# Interface mutations in a nanobody designed against a VapC9 PIN-like protein

The target was a VapC9 PIN-like domain-containing protein from a Candidatus Bathyarchaeota archaeon.

Target sequence: MMTYKNSSKVERSGKVVVFDTNILLFMVRKPSDIFAELEEIVKEPFVPVVLDVTLMEISKLTKSKSIKLKLNALTVYDFIIKKLQVVNFNKKNLSVDEAIYQFAIENNCIVVTGDKKLRQMLKHKGIKVICIKNRHLKEC

Starting nanobody: QVQLVESGGGLVRTGGSLRLSCAASGSGASVVATKWYRQAPGLQREWIATINRANDAGYASSVEGRFTGSRENEETVYLYLNNLEPEDTAVYYCEVFDLKKVRLYWGQGTQVTVSS

Predicted starting complex, target first:
């Protein structure tokens, strides 16, 4: 039966972790492995997040004529809506990478990306970046 | 501080309908997404719906087509439960994320009971 008491329960989190599109598509077969690997790297509670613009990119790919890309995008979409928080980040005239960059600076986030240019820009601002190396997540 | 309350549960017969609400007072514009979960006795908590700020929603396959979520305003989200079945009997919870405080909030839950 009911397990909660007469209070709103707060799940505390220390960090926001934001993902780009390509990382999610790469890790499509290991959604539970992503969290386990992140826990080993971040070593504190965190909230995994995608921006609305990232979700829109995935949503467009679910309508791809490529069956393989469509199926991968559907899996990622399902993972996002179940396991991640979607944040509306309404900044005019920003590309997806620019939106992630500005969001991370404004919120002091950890960023999971495979984009070399984005990584360099983020590290210049002291933002922690997590990449894929040898098919696993690693701080870079 | 965010206070989160689910309401609208009750006893209904199979085929009946209910409207659940999730009210997140004290949240303002910093609360960006609402998720609904349910937990039947002896089972693990199950994700059933996610409602984003733009009234965009996703549903679990077990409820898709029968449940519909909508955002009334920045503090209140509804989940309409239609064509209820005994298997829908559970405590229903909402979860919201507060970006500015980097916190997830859960309500106390509201009981839904579907009789045959």

The site included a strand around target Gln85, Val86 and Val87, a helix end at Ile81 and Lys82, and an N-terminal stretch running through Val16. Binder CDR1 and CDR2 met the helix end, while CDR3 covered the strand and its neighbors.

All structures were modeled, so every effect on binding is a prediction rather than a measurement. Numbering is sequential along each chain and follows no antibody scheme. Each mutant was compared with the template, the best design up to that point.

## 1. T50W and V102L

T50W with V102L was predicted to be severely damaging. In the template, binder Thr50 hydrogen-bonded to the backbone of target Ile81, and Val102 rested against target Lys15 and Val16. The mutant could not be placed reliably; either larger side chain may have crowded its site.

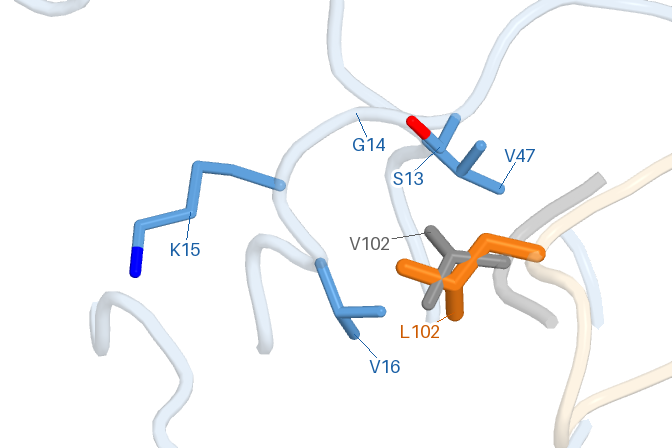
V102L, with the old side chain gray, the new one orange, and target residues including Lys15 and Val16 blue. Throughout, dashed lines are the polar contacts of just the one model drawn; the text counts only contacts that most of the models share.

## 2. L99F and V102K

Predicted affinity decreased sharply with L99F and V102K. Binder Leu99 had lain against target Phe103, and Val102 against target Lys15 and Val16. No dependable complex emerged, but a rigid ring or a charge may have suited these aliphatic positions poorly.

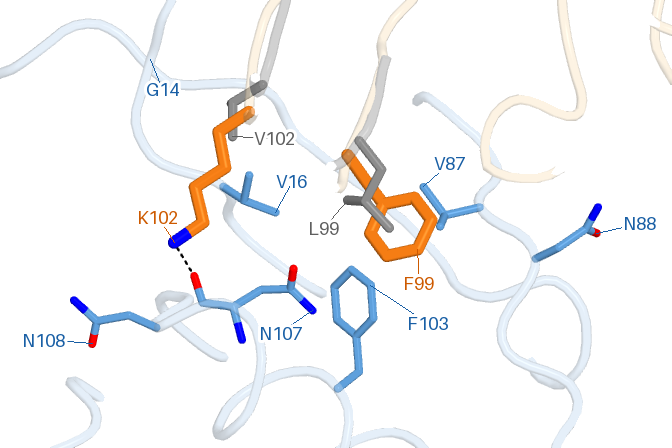
L99F and V102K near target Val16, Phe103 and Asn107.

## 3. L99T and L104Y

The L99T, L104Y mutant was a much poorer predicted binder. Binder Leu104 had contacted target Gln85 and formed a backbone hydrogen bond with target Glu11. The new contacts were uncertain, although threonine at 99 would offer target Phe103 less nonpolar surface.

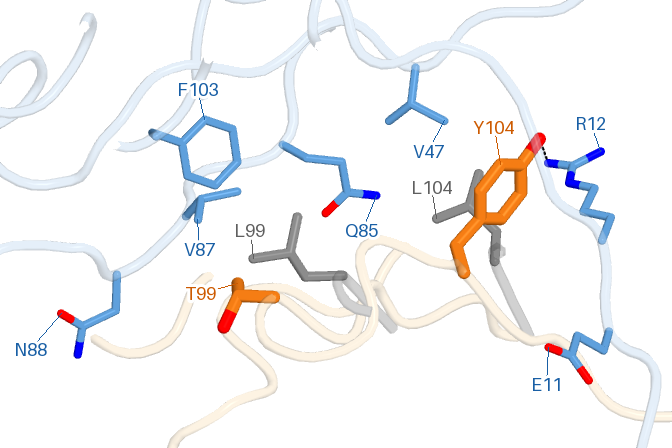
L99T and L104Y with target Glu11, Gln85 and Phe103.

## 4. Y59V and L99T

Combining Y59V with L99T made predicted binding far weaker. Binder Tyr59 had no consistent target contact, and the mutant's placement was unresolved. A second loss involving Thr99 suggested that leucine mattered there, though Tyr59 may have supported the nanobody's own fold.

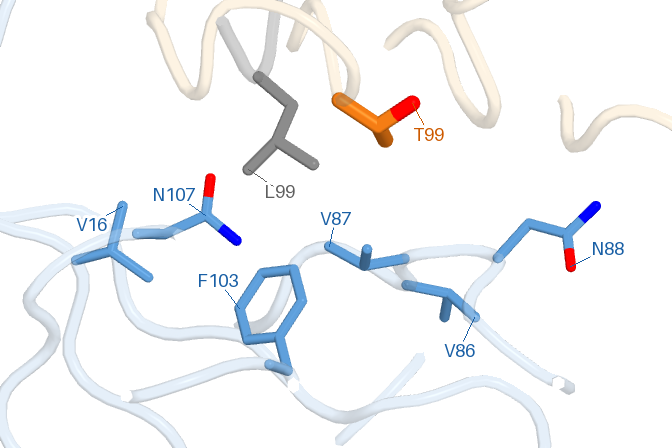
L99T beside target Val87, Phe103 and Asn107.

## 5. K35Q and L99I

K35Q plus L99I was greatly inferior by the score. Binder Lys35 had hydrogen-bonded to the backbone of target Ile81, Lys82 and Leu84. A positive charge suits the exposed carbonyls at a helix end, so neutral glutamine may have served less well. No reliable model showed this, and isoleucine's branching could also have contributed.

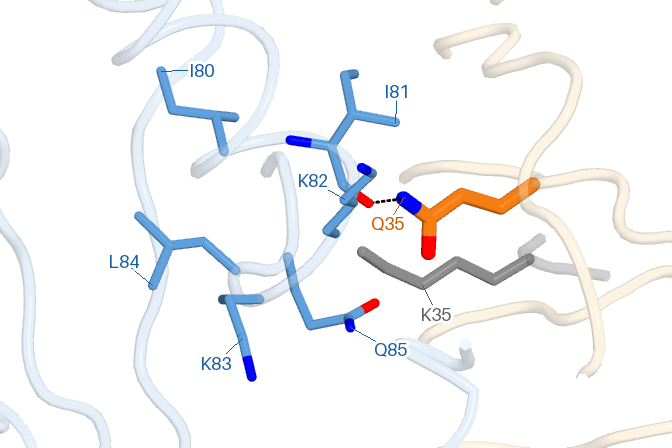
K35Q with target Ile81, Lys82 and Leu84.

## 6. A54Y and L104A

A54Y and L104A together decreased predicted affinity steeply. Binder Ala54 had made no persistent contact, whereas Leu104 lay against target Gln85. Alanine probably could not reach that far, but the mutant yielded no trustworthy arrangement.

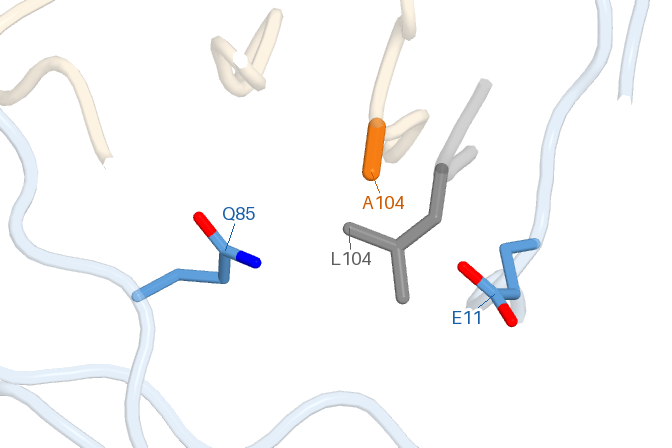
L104A near target Glu11 and Gln85.

## 7. V32N and G58H

V32N with G58H was predicted to be advantageous. Binder Asn32 contacted target Val87, as valine had. Gly58 had only grazed target Ile81, whereas His58 lay against both Ile81 and Tyr77 and hydrogen-bonded to the latter. Elsewhere, binder Val102 gained target Val47, and Gln108 left target Ser7. The added ring was the likelier source of the gain, though it was not tested alone. Both mutations entered the template.

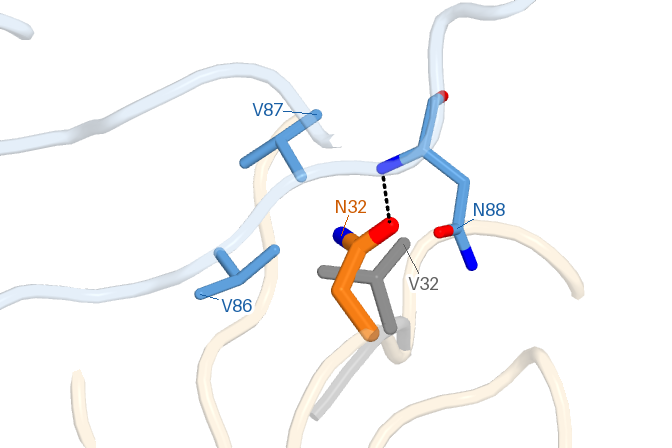
V32N alongside target Val86, Val87 and Asn88.

## 8. N55G and V102I

Predicted binding was much weaker after N55G and V102I. Binder Asn55 had no regular partner, while Val102 nestled among target Gly14, Lys15, Val16 and Val47. With no reliable complex, both crowding by isoleucine and loosening of CDR2 by glycine remained possible.

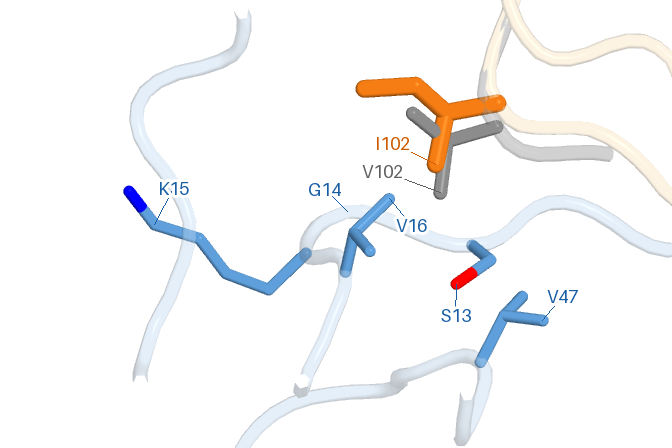
V102I among target Gly14, Lys15, Val16 and Val47.

## 9. E95A and F97Y

E95A and F97Y produced a far poorer predicted binder. Binder Glu95 had hydrogen-bonded to target Gln85, and Phe97 had covered target Val47, Val49, Gln85 and Val87. The mutant's orientation was uncertain, but alanine cannot make that bond, and tyrosine would bring a hydroxyl to a largely nonpolar patch.

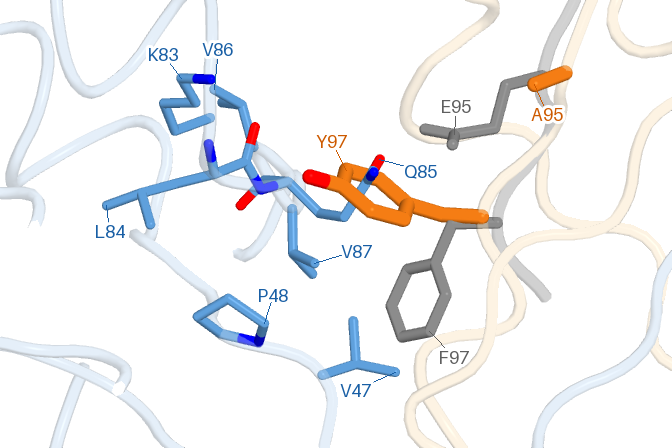
E95A and F97Y, overlaid on the template's pose, with target Val47, Gln85 and Val87.

## 10. R53E and F97Y

R53E paired with F97Y was predicted to be highly damaging. Binder Arg53 had contacted target Asn88; the new contacts could not be established. The recurrence of Tyr97 was consistent with a cost for burying its hydroxyl, although the charge reversal at 53 could not be excluded.

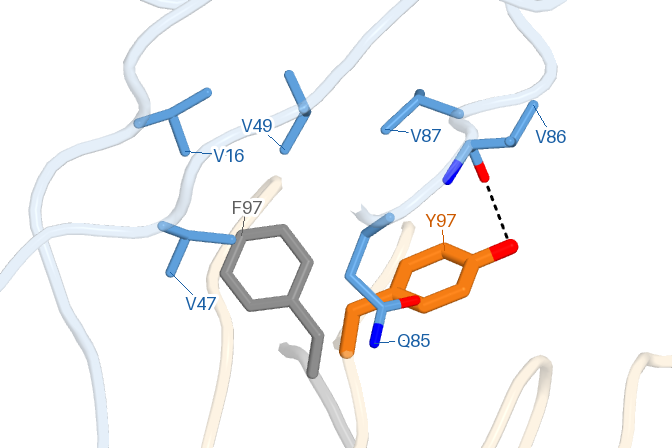
F97Y with target Val47, Val49, Gln85 and Val87.

## 11. T50W and R53Y

With T50W and R53Y, predicted affinity decreased. Binder Trp50 reached target Leu55, Ile81 and Val86 but gave up threonine's hydrogen bond to the Ile81 backbone. Tyr53 only brushed target Asp52 and Asn88. Binder Lys35 also lost its bond to target Lys82, and Val102 its contact with target Lys15. The added nonpolar contact apparently did not repay these losses.

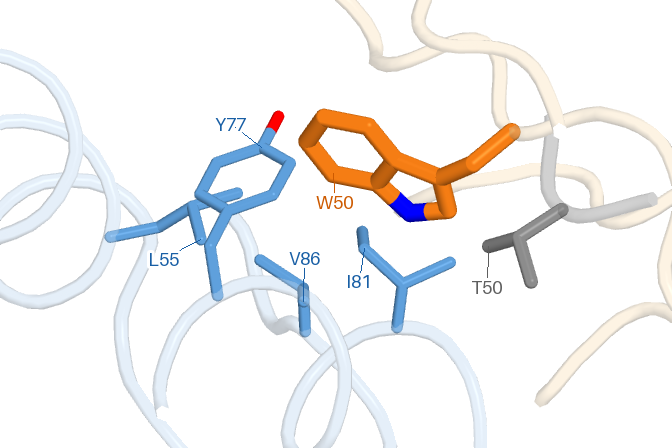
T50W amid target Leu55, Tyr77, Ile81 and Val86.

## 12. H58F and E95K

The mutant carrying H58F and E95K was inferior by the score. Binder Phe58 still lay against target Tyr77 and Ile81 but lacked histidine's hydrogen bond. Lys95 lost the bond to target Gln85 and scarcely reached Glu11. These missing polar interactions may have outweighed new contacts elsewhere with target Ser8 and Glu11.

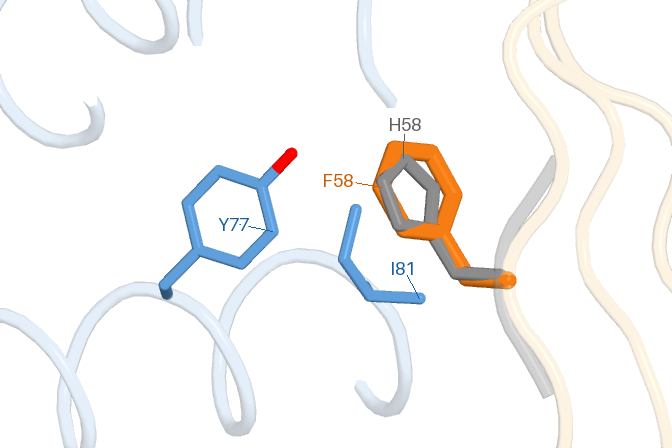
H58F beside target Tyr77 and Ile81.

## 13. V102T and L104Y

V102T with L104Y left predicted binding far weaker. Binder Thr102 hydrogen-bonded to the backbone of target Gly14 and kept Val16, but lost Lys15 and Val47. Tyr104 retained target Gln85 and added Glu11, Arg12 and Val47, while Arg103 parted from target Arg12. Reduced nonpolar contact at 102 may have mattered, but the contacts did not explain so large a drop.

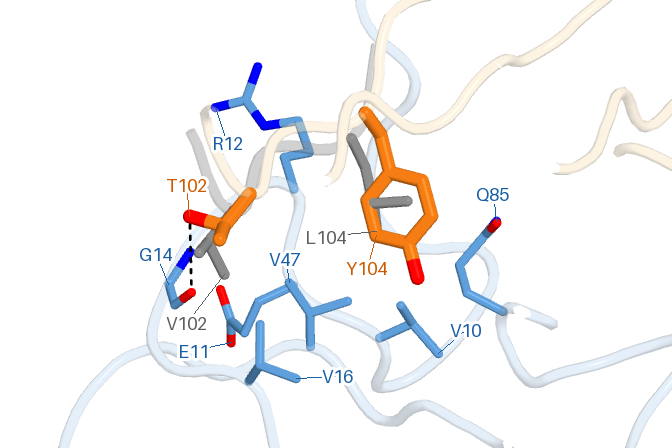
V102T and L104Y with target Arg12, Gly14, Val16 and Gln85.

## 14. V102N and Y105G

V102N and Y105G gave a poorer predicted binder. Binder Asn102 formed a backbone hydrogen bond with target Gly14 and, like threonine, kept Val16 while losing Lys15 and Val47. Position 105 remained marginal. A new salt bridge between binder Arg53 and target Asp52 apparently could not compensate.

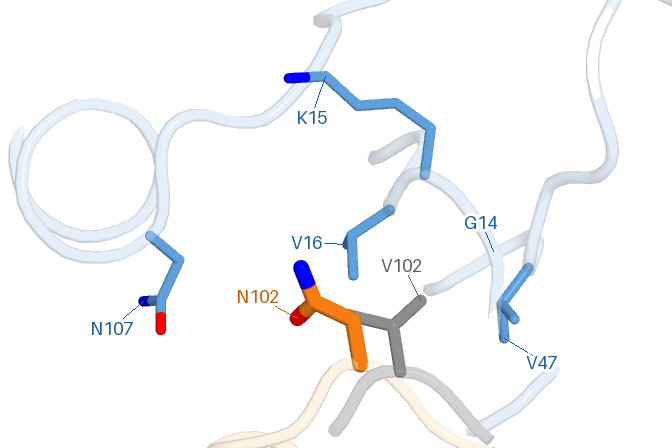
V102N near target Gly14, Lys15, Val16 and Val47.

## 15. N52L and R53Y

Predicted affinity increased with N52L and R53Y. Binder Asn52 had hardly reached target Leu55 and Val86, whereas Leu52 settled against both and against Ile81. Tyr53 contacted target Asn88, as arginine had. Covering the hydrophobic patch plausibly drove the gain, although leucine's contribution was not isolated. Both mutations were carried forward.

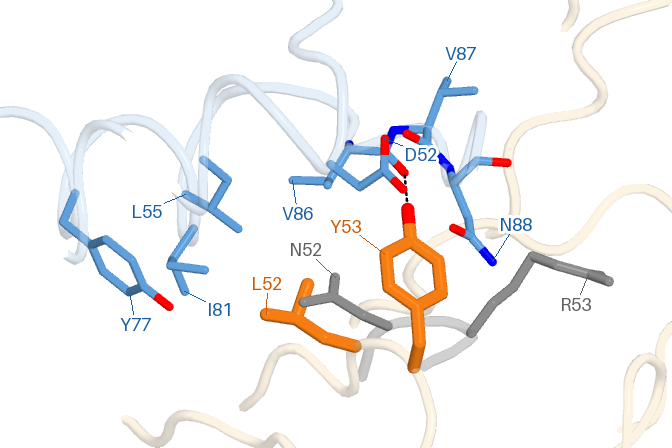
N52L and R53Y with target Leu55, Ile81, Val86 and Asn88.

## 16. L52Q and Y53K

L52Q plus Y53K was predicted to be damaging. Binder Gln52 kept only target Val86 from leucine's patch, and Lys53 merely skimmed target Asn88. The backbone bond between binder Ala33 and target Val86 also disappeared. This supported a preference for a nonpolar residue at 52, without excluding an effect at 53.

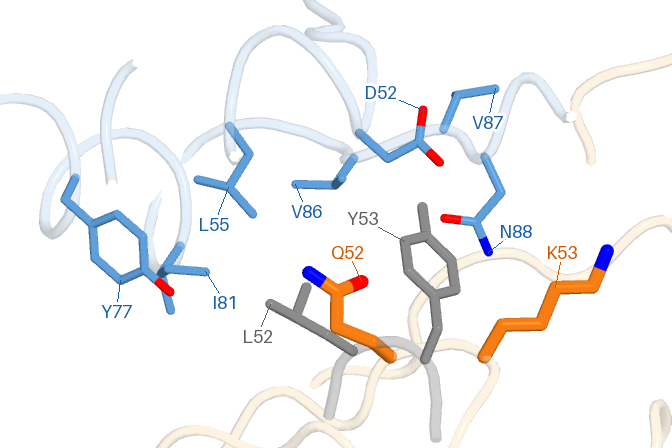
L52Q and Y53K near target Leu55, Ile81, Val86 and Asn88.

## 17. T50K and Y105S

The T50K, Y105S mutant was far inferior by the score. Binder Lys50 kept threonine's bond to the target Ile81 backbone and added one to Leu84, but binder Lys35 lost its bonds to target Lys82 and Leu84. The two binder lysines may have competed for the same helix end. Ser105, like tyrosine, made little contact.

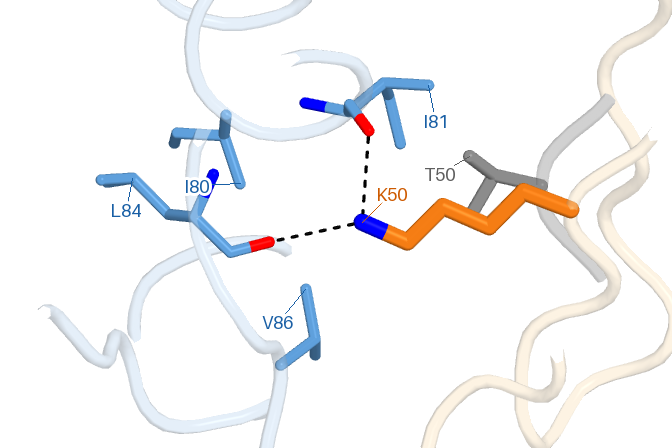
T50K with target Ile80, Ile81, Leu84 and Val86.

## 18. K101N and Y105K

K101N and Y105K made predicted binding stronger. Binder Asn101 lightly touched target Arg12 and Ser13, where lysine had no lasting contact, and Lys105 gave up tyrosine's faint contacts with target Ser8 to Val10. The nanobody shifted, and its Leu104 lost a backbone bond to target Glu11. These contacts did not explain the gain. Both mutations were retained.

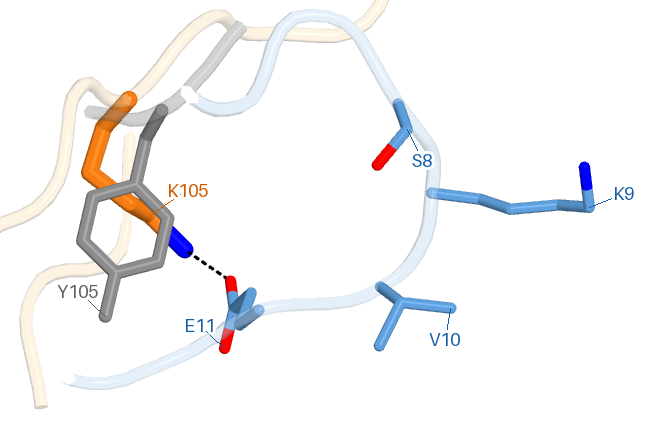
Y105K near target Ser8, Lys9, Val10 and Glu11.

## Final design

Mutant 18 was the best overall, carrying V32N, N52L, R53Y, G58H, K101N and Y105K. It was a far better predicted binder than the starting nanobody, with a confidently modeled interface.

Final sequence: QVQLVESGGGLVRTGGSLRLSCAASGSGASVNATKWYRQAPGLQREWIATILYANDAHYASSVEGRFTGSRENEETVYLYLNNLEPEDTAVYYCEVFDLKNVRLKWGQGTQVTVSS

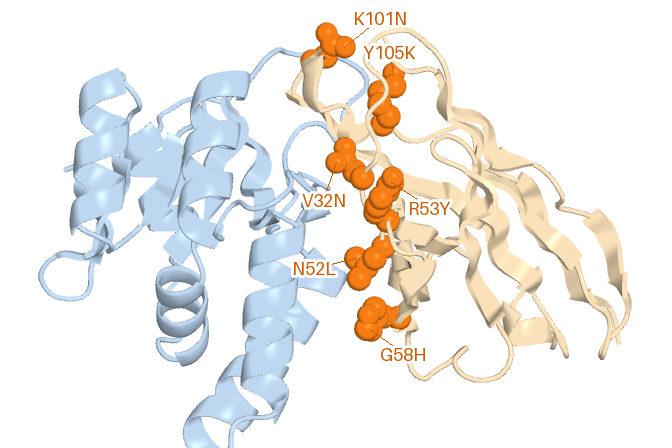
The final complex, with the target pale blue, the binder pale orange and side chains that differ from the start as orange spheres.

## What the predictions favored

Because mutations came in pairs, preferences at single positions are inferences. In binder CDR3, the predictions favored nonpolar side chains of particular shapes: Phe97 over target Val47, Val49 and Val87, Leu99 against target Phe103, Val102 beside target Val16, and Leu104 on target Gln85. In CDR2, they favored an aliphatic Leu52 on target Leu55, Ile81 and Val86, and a hydrogen-bonding ring, His58, against target Tyr77.

The favored polar anchors were binder Lys35 and a small Thr50, both bonding to the target backbone at the helix end, and Glu95 bonding to target Gln85. Binder positions 32, 53, 101 and 105 accepted some change.

The predictions argued against bulk or positive charge at binder position 50, a hydroxyl on Phe97, polar residues at 52, and even conservative replacement of Leu99 or Val102. New contacts generally did not pay when they came at the expense of the polar anchors.